Interviewer: How can a binder cover exposed hydrophobic side chains while satisfying the charged and polar groups around them? That is the problem on this NADAR domain-containing protein from Rhodospirillales.

The target sequence is: MADAEIRFYRASEKPYGAFSNLYRRPIEFEGETFATSEHAYQAGKARKPEVREWVLSAPSPALVAMAAHGLYYWDIMPGWSRTKFDRMRGVLRAKFTQHEDLKELLLSTGNARLVESATVDNEVNRLWGEVNGEGRNMLGELLMELRAELRQQGKGVRRRAA

The starting 75-residue minibinder is: MTEEELFARFLAALFRLARDAARTGDPKEAWRQLKERIADIFEAIGVDEDEDEVLYDIFHQYPDDFPPDGESDDD

Computed backbone of the complex, before any changes:
Amino acid sequence: MADAEIRFYRASEKPYGAFSNLYRRPIEFEGETFATSEHAYQAGKARKPEVREWVLSAPSPALVAMAAHGLYYWDIMPGWSRTKFDRMRGVLRAKFTQHEDLKELLLSTGNARLVESATVDNEVNRLWGEVNGEGRNMLGELLMELRAELRQQGKGVRRRAA
Amino acid sequence: MTEEELFARFLAALFRLARDAARTGDPKEAWRQLKERIADIFEAIGVDEDEDEVLYDIFHQYPDDFPPDGESDDD
């Protein structure tokens, strides 16, 4: 059981495509409603309000990612390379606590290793996922971290008999 | 250069034009026109897959074709 692995990539895959940031499920984050976790995540990257409006005006999560990727360095929030992981953590927490079905799906993975399994070998895919078993798998790591946190909160809610 | 990379560069050029149009006009209209053009292109070449998945794959496969000069690619 501890060695099980769940690989995901495309938002359209069932059931684990729901772990993709491109999966269409609205979240409330920082006082705003975002169409997807990708929108919520990338909203923190743009330094200037008008640039943020351009990024968030994108009609799909893929276009949001492309718009944010295409930002000039002077339009990127200072310190983004350090803060982006904390932001993704917060965004994922919002996504999986606001939607009971997604929370149940995440918890249902037990202790399985969760892996964003990309096919193209580049630095972005090696950061957030794996390519041919190699990479930091930060999306998977943050999902497993959140899974453990939610499991502990569920144990606290189920009050033990004294 | 492969046909796939040439296509990615074409999409990147359309994207940059939309971004530039958004800076001098209405960003929502710029996005609407871009998305409409992408949908027309995908229909014309027979893409039956989800547009977001195809765009995301192209972006991840050719990330250097999408950033502006001097951009840090931390994502």
């Amino acid at each position: 059981m501890a060695d099980a692995e769940i690989r995901f990539y495309r938002a359209s895959e069932k059931p684990y495509g729901a772990f993709s940031n491109l999966y269409r499920r609205p979240i409330e984050f920082e006082g705003e409603t975002f169409a997807t976790s990708e929108h919520a995540y990338q909203a923190g990257k743009a330094r200037k309000p008008e640039v943020r409006e351009w990024v968030l005006s994108a009609p799909s999560p893929a276009l949001v990612a492309m718009a944010a990727h295409g930002l000039y360095y002077w339009d990127i929030m200072p310190g983004w390379s350090r803060t982006k992981f904390d932001r993704m953590r917060g965004v994922l927490r919002a996504k999986f606590t606001q939607h009971e079905d997604l929370k149940e799906l995440l918890l249902s993975t037990g202790n399985a290793r969760l892996v964003e399994s990309a096919t193209v070998d580049n630095e972005v895919n090696r950061l957030w996922g794996e390519v041919n078993g190699e990479g930091r798998n930060m999306l998977g790591e943050l999902l497993m971290e959140l899974r453990a946190e939610l499991r502990q909160q569920g144990k606290g809610v189920r009050r033990r008999a004294a | 250069m492969t046909e796939e990379e040439l296509f990615a560069r074409f999409l990147a050029a359309l994207f940059r034009l939309a971004r530039d149009a958004a800076r001098t006009g209405d960003p929502k209209e710029a996005w609407r026109q871009l998305k409409e053009r992408i949908a027309d292109i995908f229909e014309a070449i027979g893409v039956d897959e989800d547009e977001d998945e195809v765009l995301y794959d192209i972006f991840h496969q050719y990330p250097d074709d999408f950033p502006p000069d001097g951009e840090s690619d931390d994502d």

Designer: Every structure and outcome here is computed, with nothing measured in a lab. Each design is compared with the parent sequence, meaning the best one so far.

Interviewer: In binder helix 3, D52 forms a salt bridge with target R24, hydrogen-bonds to S60 and touches P61 and A62. What does D52E do?

Designer: It is predicted to bind far worse, with no reliable pose. The charge is unchanged, so the extra methylene probably pushes the carboxylate out of a snug site.

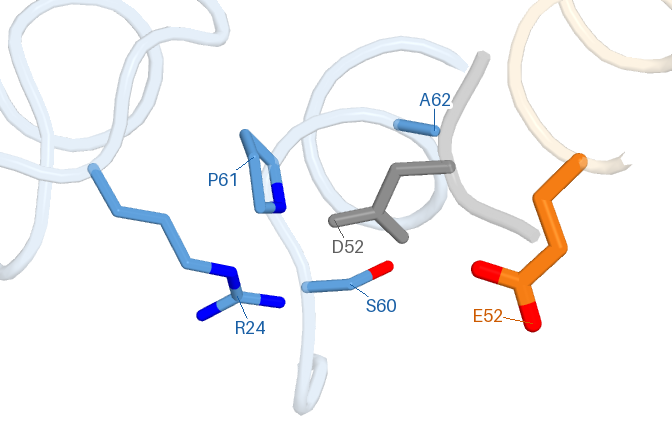
D52E near target R24, S60, P61 and A62, with the old side chain gray, the new one orange and target residues blue. In every panel, a dashed line is a polar contact in that particular model; the discussion ignores those that don't recur across predictions.

Interviewer: K35, in binder helix 2, rests against target P59. What about K35N?

Designer: That is computed to be unfavorable. Asparagine still touches target P59, though perhaps it covers the ring less well than lysine's longer chain.

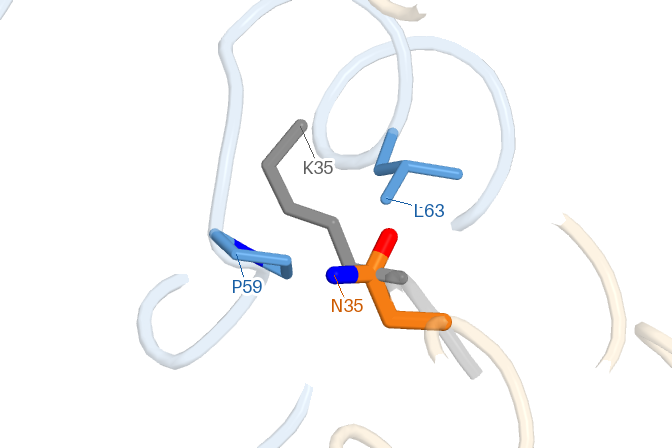
K35N beside target P59 and L63.

Interviewer: And D57E/P63L? In helix 3, D57 pairs with target R10, while loop residue P63 grazes target H69 and N122.

Designer: The pair is predicted to improve binding and is carried forward. E57 keeps the salt bridge. The leucine lies against target H69, N122 and V124, and its backbone hydrogen-bonds to H69. That added packing may explain the gain, but neither substitution is isolated.

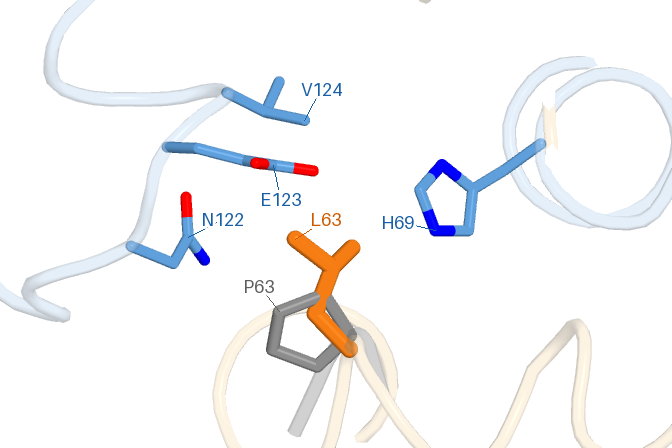
P63L among target H69, N122 and V124.

Interviewer: The binder's terminal D75 has a salt bridge to target K45 and a hydrogen bond to H69. How does D75S fare?

Designer: It is predicted to bind better and joins the parent sequence. Serine makes no lasting contact, so the contacts don't explain why.

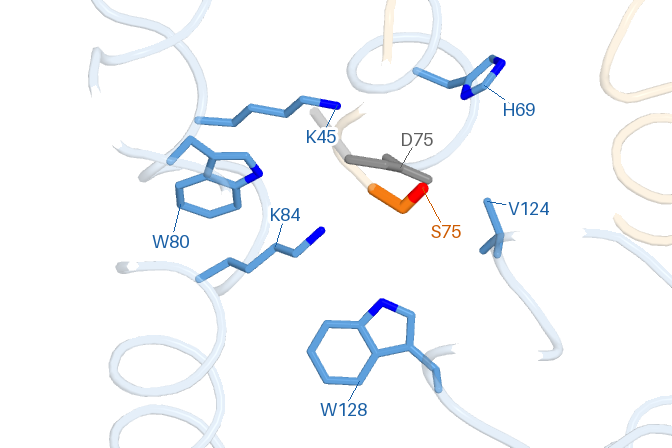
Binder D75S with target K45, H69, W80 and K84.

Interviewer: Take F15V/H60D. In helix 1, F15 touches target W54, M66 and A67. In helix 3, H60 touches target V120, V124 and N125 and hydrogen-bonds to N122.

Designer: Together they are predicted to weaken binding. Valine keeps only target W54. Aspartate adds hydrogen bonds to target Y9 and N125 but leaves V124. Lost packing may matter in this parent sequence, though neither substitution can be singled out.

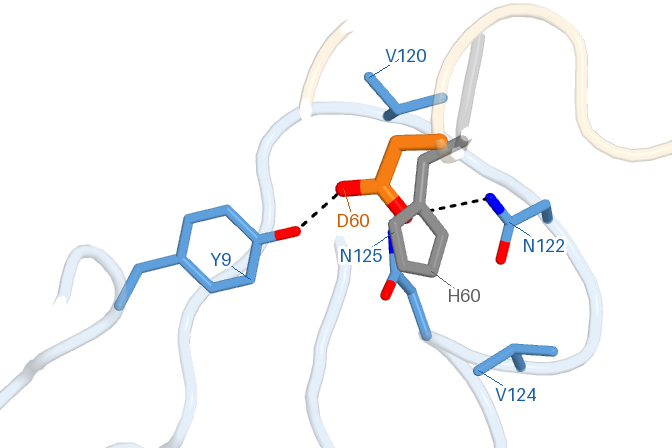
H60D with target Y9, V120, N122, V124 and N125.

Interviewer: What of D52E/H60D, changing the binder's contacts with target S60 to A62 and around N122?

Designer: This is computed to be highly unfavorable, and no dependable pose emerges. The earlier D52E result makes glutamate the likely cause.

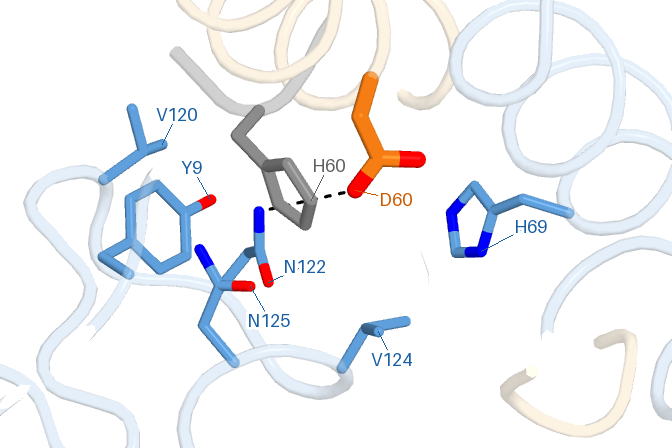
H60D near target Y9, H69, N122 and V124.

Interviewer: In the binder's loop, F66 touches target M66, and D74 has no regular partner. What happens with F66Y/D74Q?

Designer: They are predicted to impair binding severely, leaving the binder's placement uncertain. A hydroxyl may be awkward beside methionine, but the lost charge could also contribute.

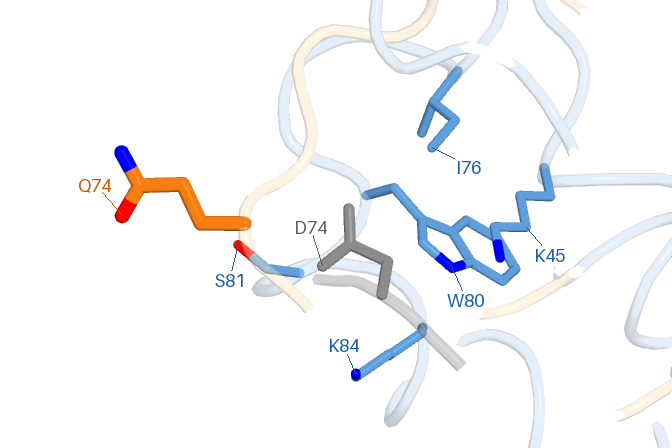
D74Q with target K45, W80 and K84.

Interviewer: Consider A22M/R23I/F59W/F66D. In helix 1, A22 touches target W54 and R23 pairs with target D75. In helix 3, F59 covers target A65, M66 and H69, while binder F66 also meets that methionine.

Designer: The design is predicted to bind much worse, and its pose shifts. M22 still touches target W54, which I23 only brushes. W59 keeps just target M66, and D66 pairs with target K84 instead. Losing aromatic cover and the arginine's salt bridge plausibly hurts, but the four effects are entangled.

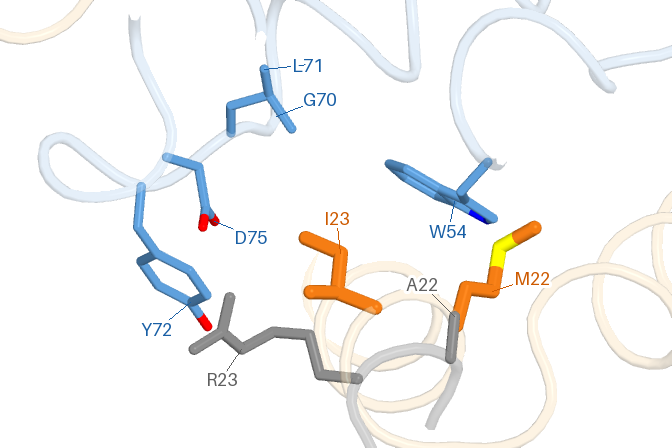
R23I and A22M near target W54, Y72 and D75.

Interviewer: How about R19F/A22S/P67L/D73S? In helix 1, R19 touches target W54 and Y72 and hydrogen-bonds to Y72 and the G70 backbone, while binder A22 meets target W54. In the loop, P67 grazes target H69, and binder D73 has no steady partner.

Designer: This set is predicted to strengthen binding and is kept. F19 loses the hydrogen bonds but still contacts both target rings. S22 stays on target W54, which binder A18 now touches and binder F15 leaves. L67 settles against target H69, and S73 remains free. Better hydrophobic cover is a possible reason, with no single substitution credited.

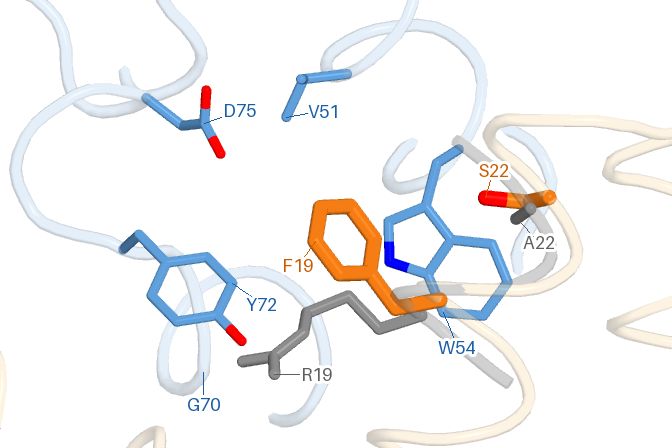
R19F and A22S with target V51, W54, G70 and Y72.

Interviewer: On this parent sequence, D52 hydrogen-bonds to target S60 and the A62 backbone, and H60 to target N122. What does D52E/H60D do here?

Designer: It is again predicted to weaken binding sharply, without a trustworthy pose. The gains elsewhere apparently cannot compensate.

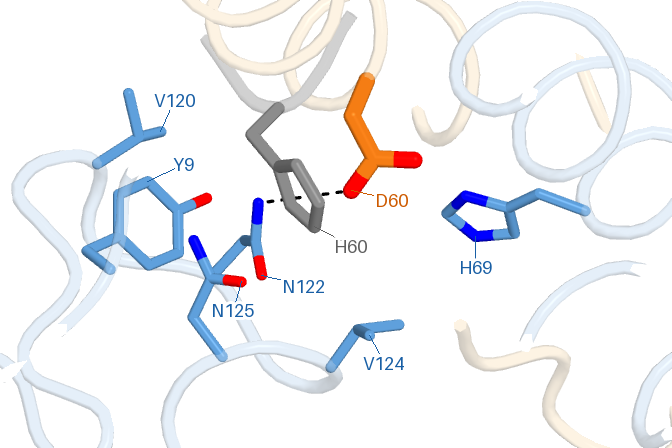
H60D beside target V120, N122, V124 and N125.

Interviewer: And F15V/Q61K? F15 now touches target L63, M66 and A67, and Q61, in helix 3, touches target V120.

Designer: That is computed to be favorable, so both enter the parent sequence. V15 only skims target W54, M66 and A67, K61 stays on target V120, and binder R16 gains contact with target Y72. With F19 present, bulk at position 15 may be dispensable, or lysine may outweigh a cost of valine.

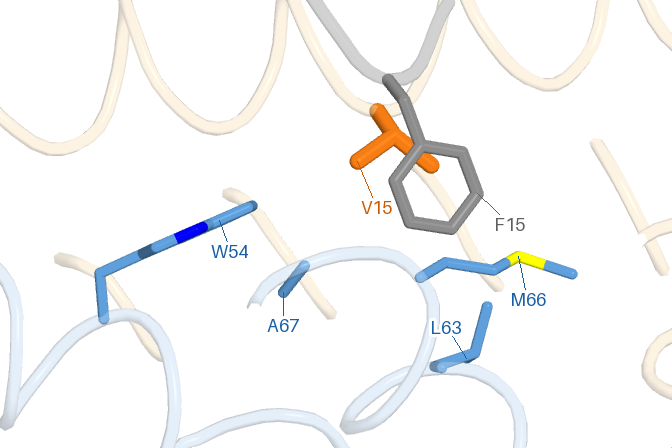
F15V facing target W54, L63, M66 and A67.

Interviewer: Binder H60 now hydrogen-bonds to target N125 as well as N122, and D52 still holds target S60 and A62. How does D52E/H60D compare?

Designer: It is predicted to bind far worse, with no credible pose to inspect. Glutamate's length remains my suspect.

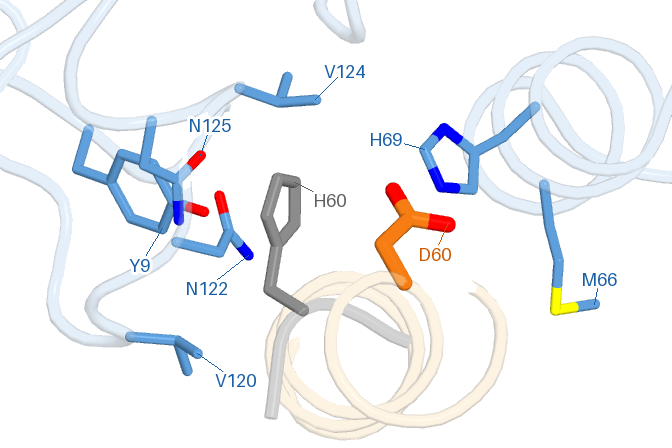
H60D with target Y9, M66, N122 and N125.

Interviewer: What about D52E alone, at that same site on target S60, P61 and A62?

Designer: By itself it is predicted to impair binding greatly, and the pose is again unresolved. This suggests it is enough to account for the paired results.

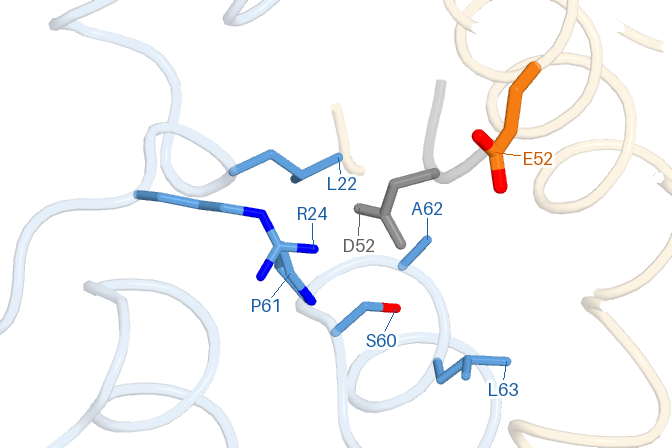
D52E near target R24, S60, P61 and A62.

Interviewer: Take L34K/Y56M/L63E/F66M. L34, in helix 2, has no persistent target contact, and Y56, in helix 3, touches target Y9, L22 and A62. Binder L63 meets target H69, N122 and V124, and binder F66 meets target M66.

Designer: The combination is computed to be very unfavorable and yields no reliable pose. Removing two rings and replacing two leucines with charged residues could disrupt both packing and folding, though their shares are unknown.

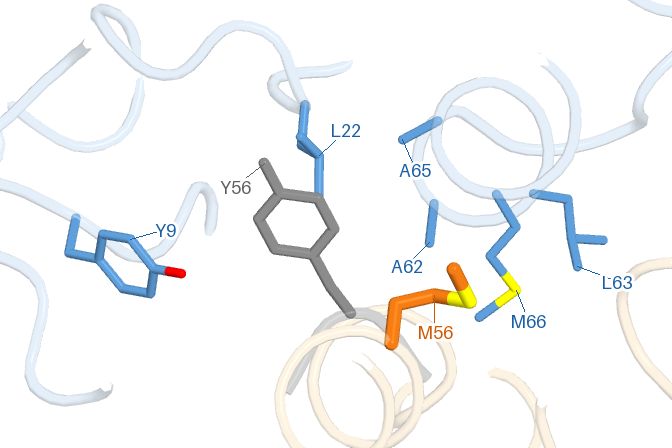
Y56M with target Y9, L22 and A62.

Interviewer: A18, in binder helix 1, lies against target W54. What does A18S change?

Designer: Predicted binding is about the same, and alanine stays. Serine hydrogen-bonds to target W54, perhaps just repaying the cost of taking its hydroxyl out of water.

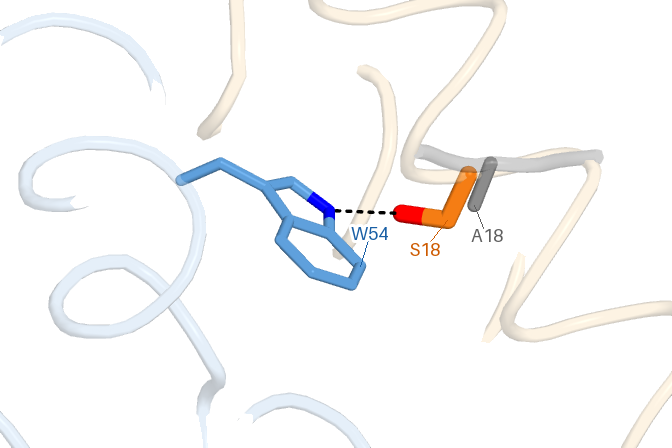
A18S beside target W54.

Interviewer: And H60D alone, replacing the histidine that contacts target V120, N122, V124 and N125?

Designer: It is computed to be roughly neutral, so histidine remains. Aspartate hydrogen-bonds to target Y9, N122 and N125 and keeps V120, but loses V124, while binder Y56 leaves target Y9. The added hydrogen bond may offset the lost packing.

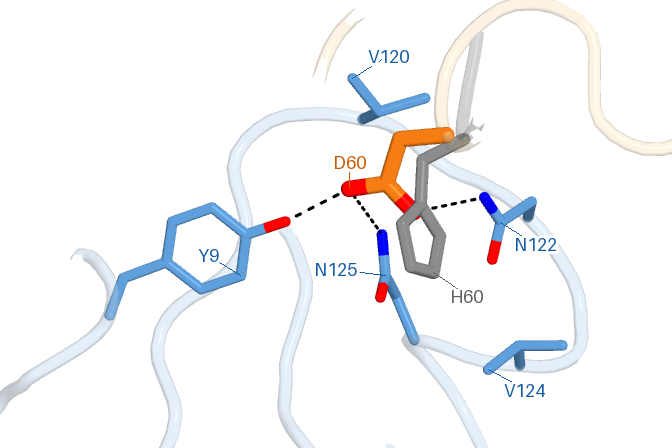
H60D among target Y9, V120, N122, V124 and N125.

Interviewer: Which design is best overall?

Designer: The one carrying F15V/R19F/A22S/D57E/Q61K/P63L/P67L/D73S/D75S. It is predicted to bind far better than the start, with a confidently modelled interface.

Its sequence is: MTEEELFARFLAALVRLAFDASRTGDPKEAWRQLKERIADIFEAIGVDEDEDEVLYEIFHKYLDDFLPDGESSDS

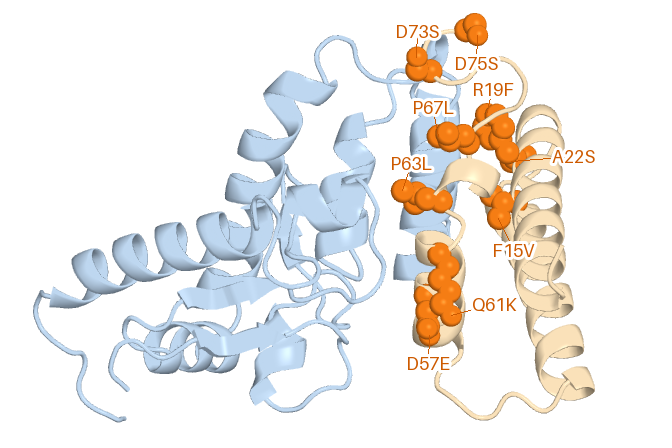
The final complex, with the target pale blue, the binder pale orange and side chains that differ from the start as orange spheres.

Interviewer: So what does this target want from a binder?

Designer: The predictions favor a short carboxylate at binder position 52, hydrogen-bonding to target S60 and the A62 backbone. Nearby, binder E53 and E57 pair with target R10.

They also favor broad hydrophobic cover. Binder F19 and W31 lie on target W54, binder Y56 on target Y9 and L22, binder L55, F59 and F66 on target M66, and binder L63 and L67 on target H69. That picture rests on modelled contacts and grouped substitutions, so individual contributions are uncertain.

Elsewhere on the binder, lysine is preferred to asparagine at 35 and serine to aspartate at 75. Position 18 accepts alanine or serine, and 60 accepts histidine or aspartate. The predictions argue most clearly against glutamate at 52 and, more tentatively, against replacing the aromatics at 56, 59 and 66 or putting charge at 34 and 63.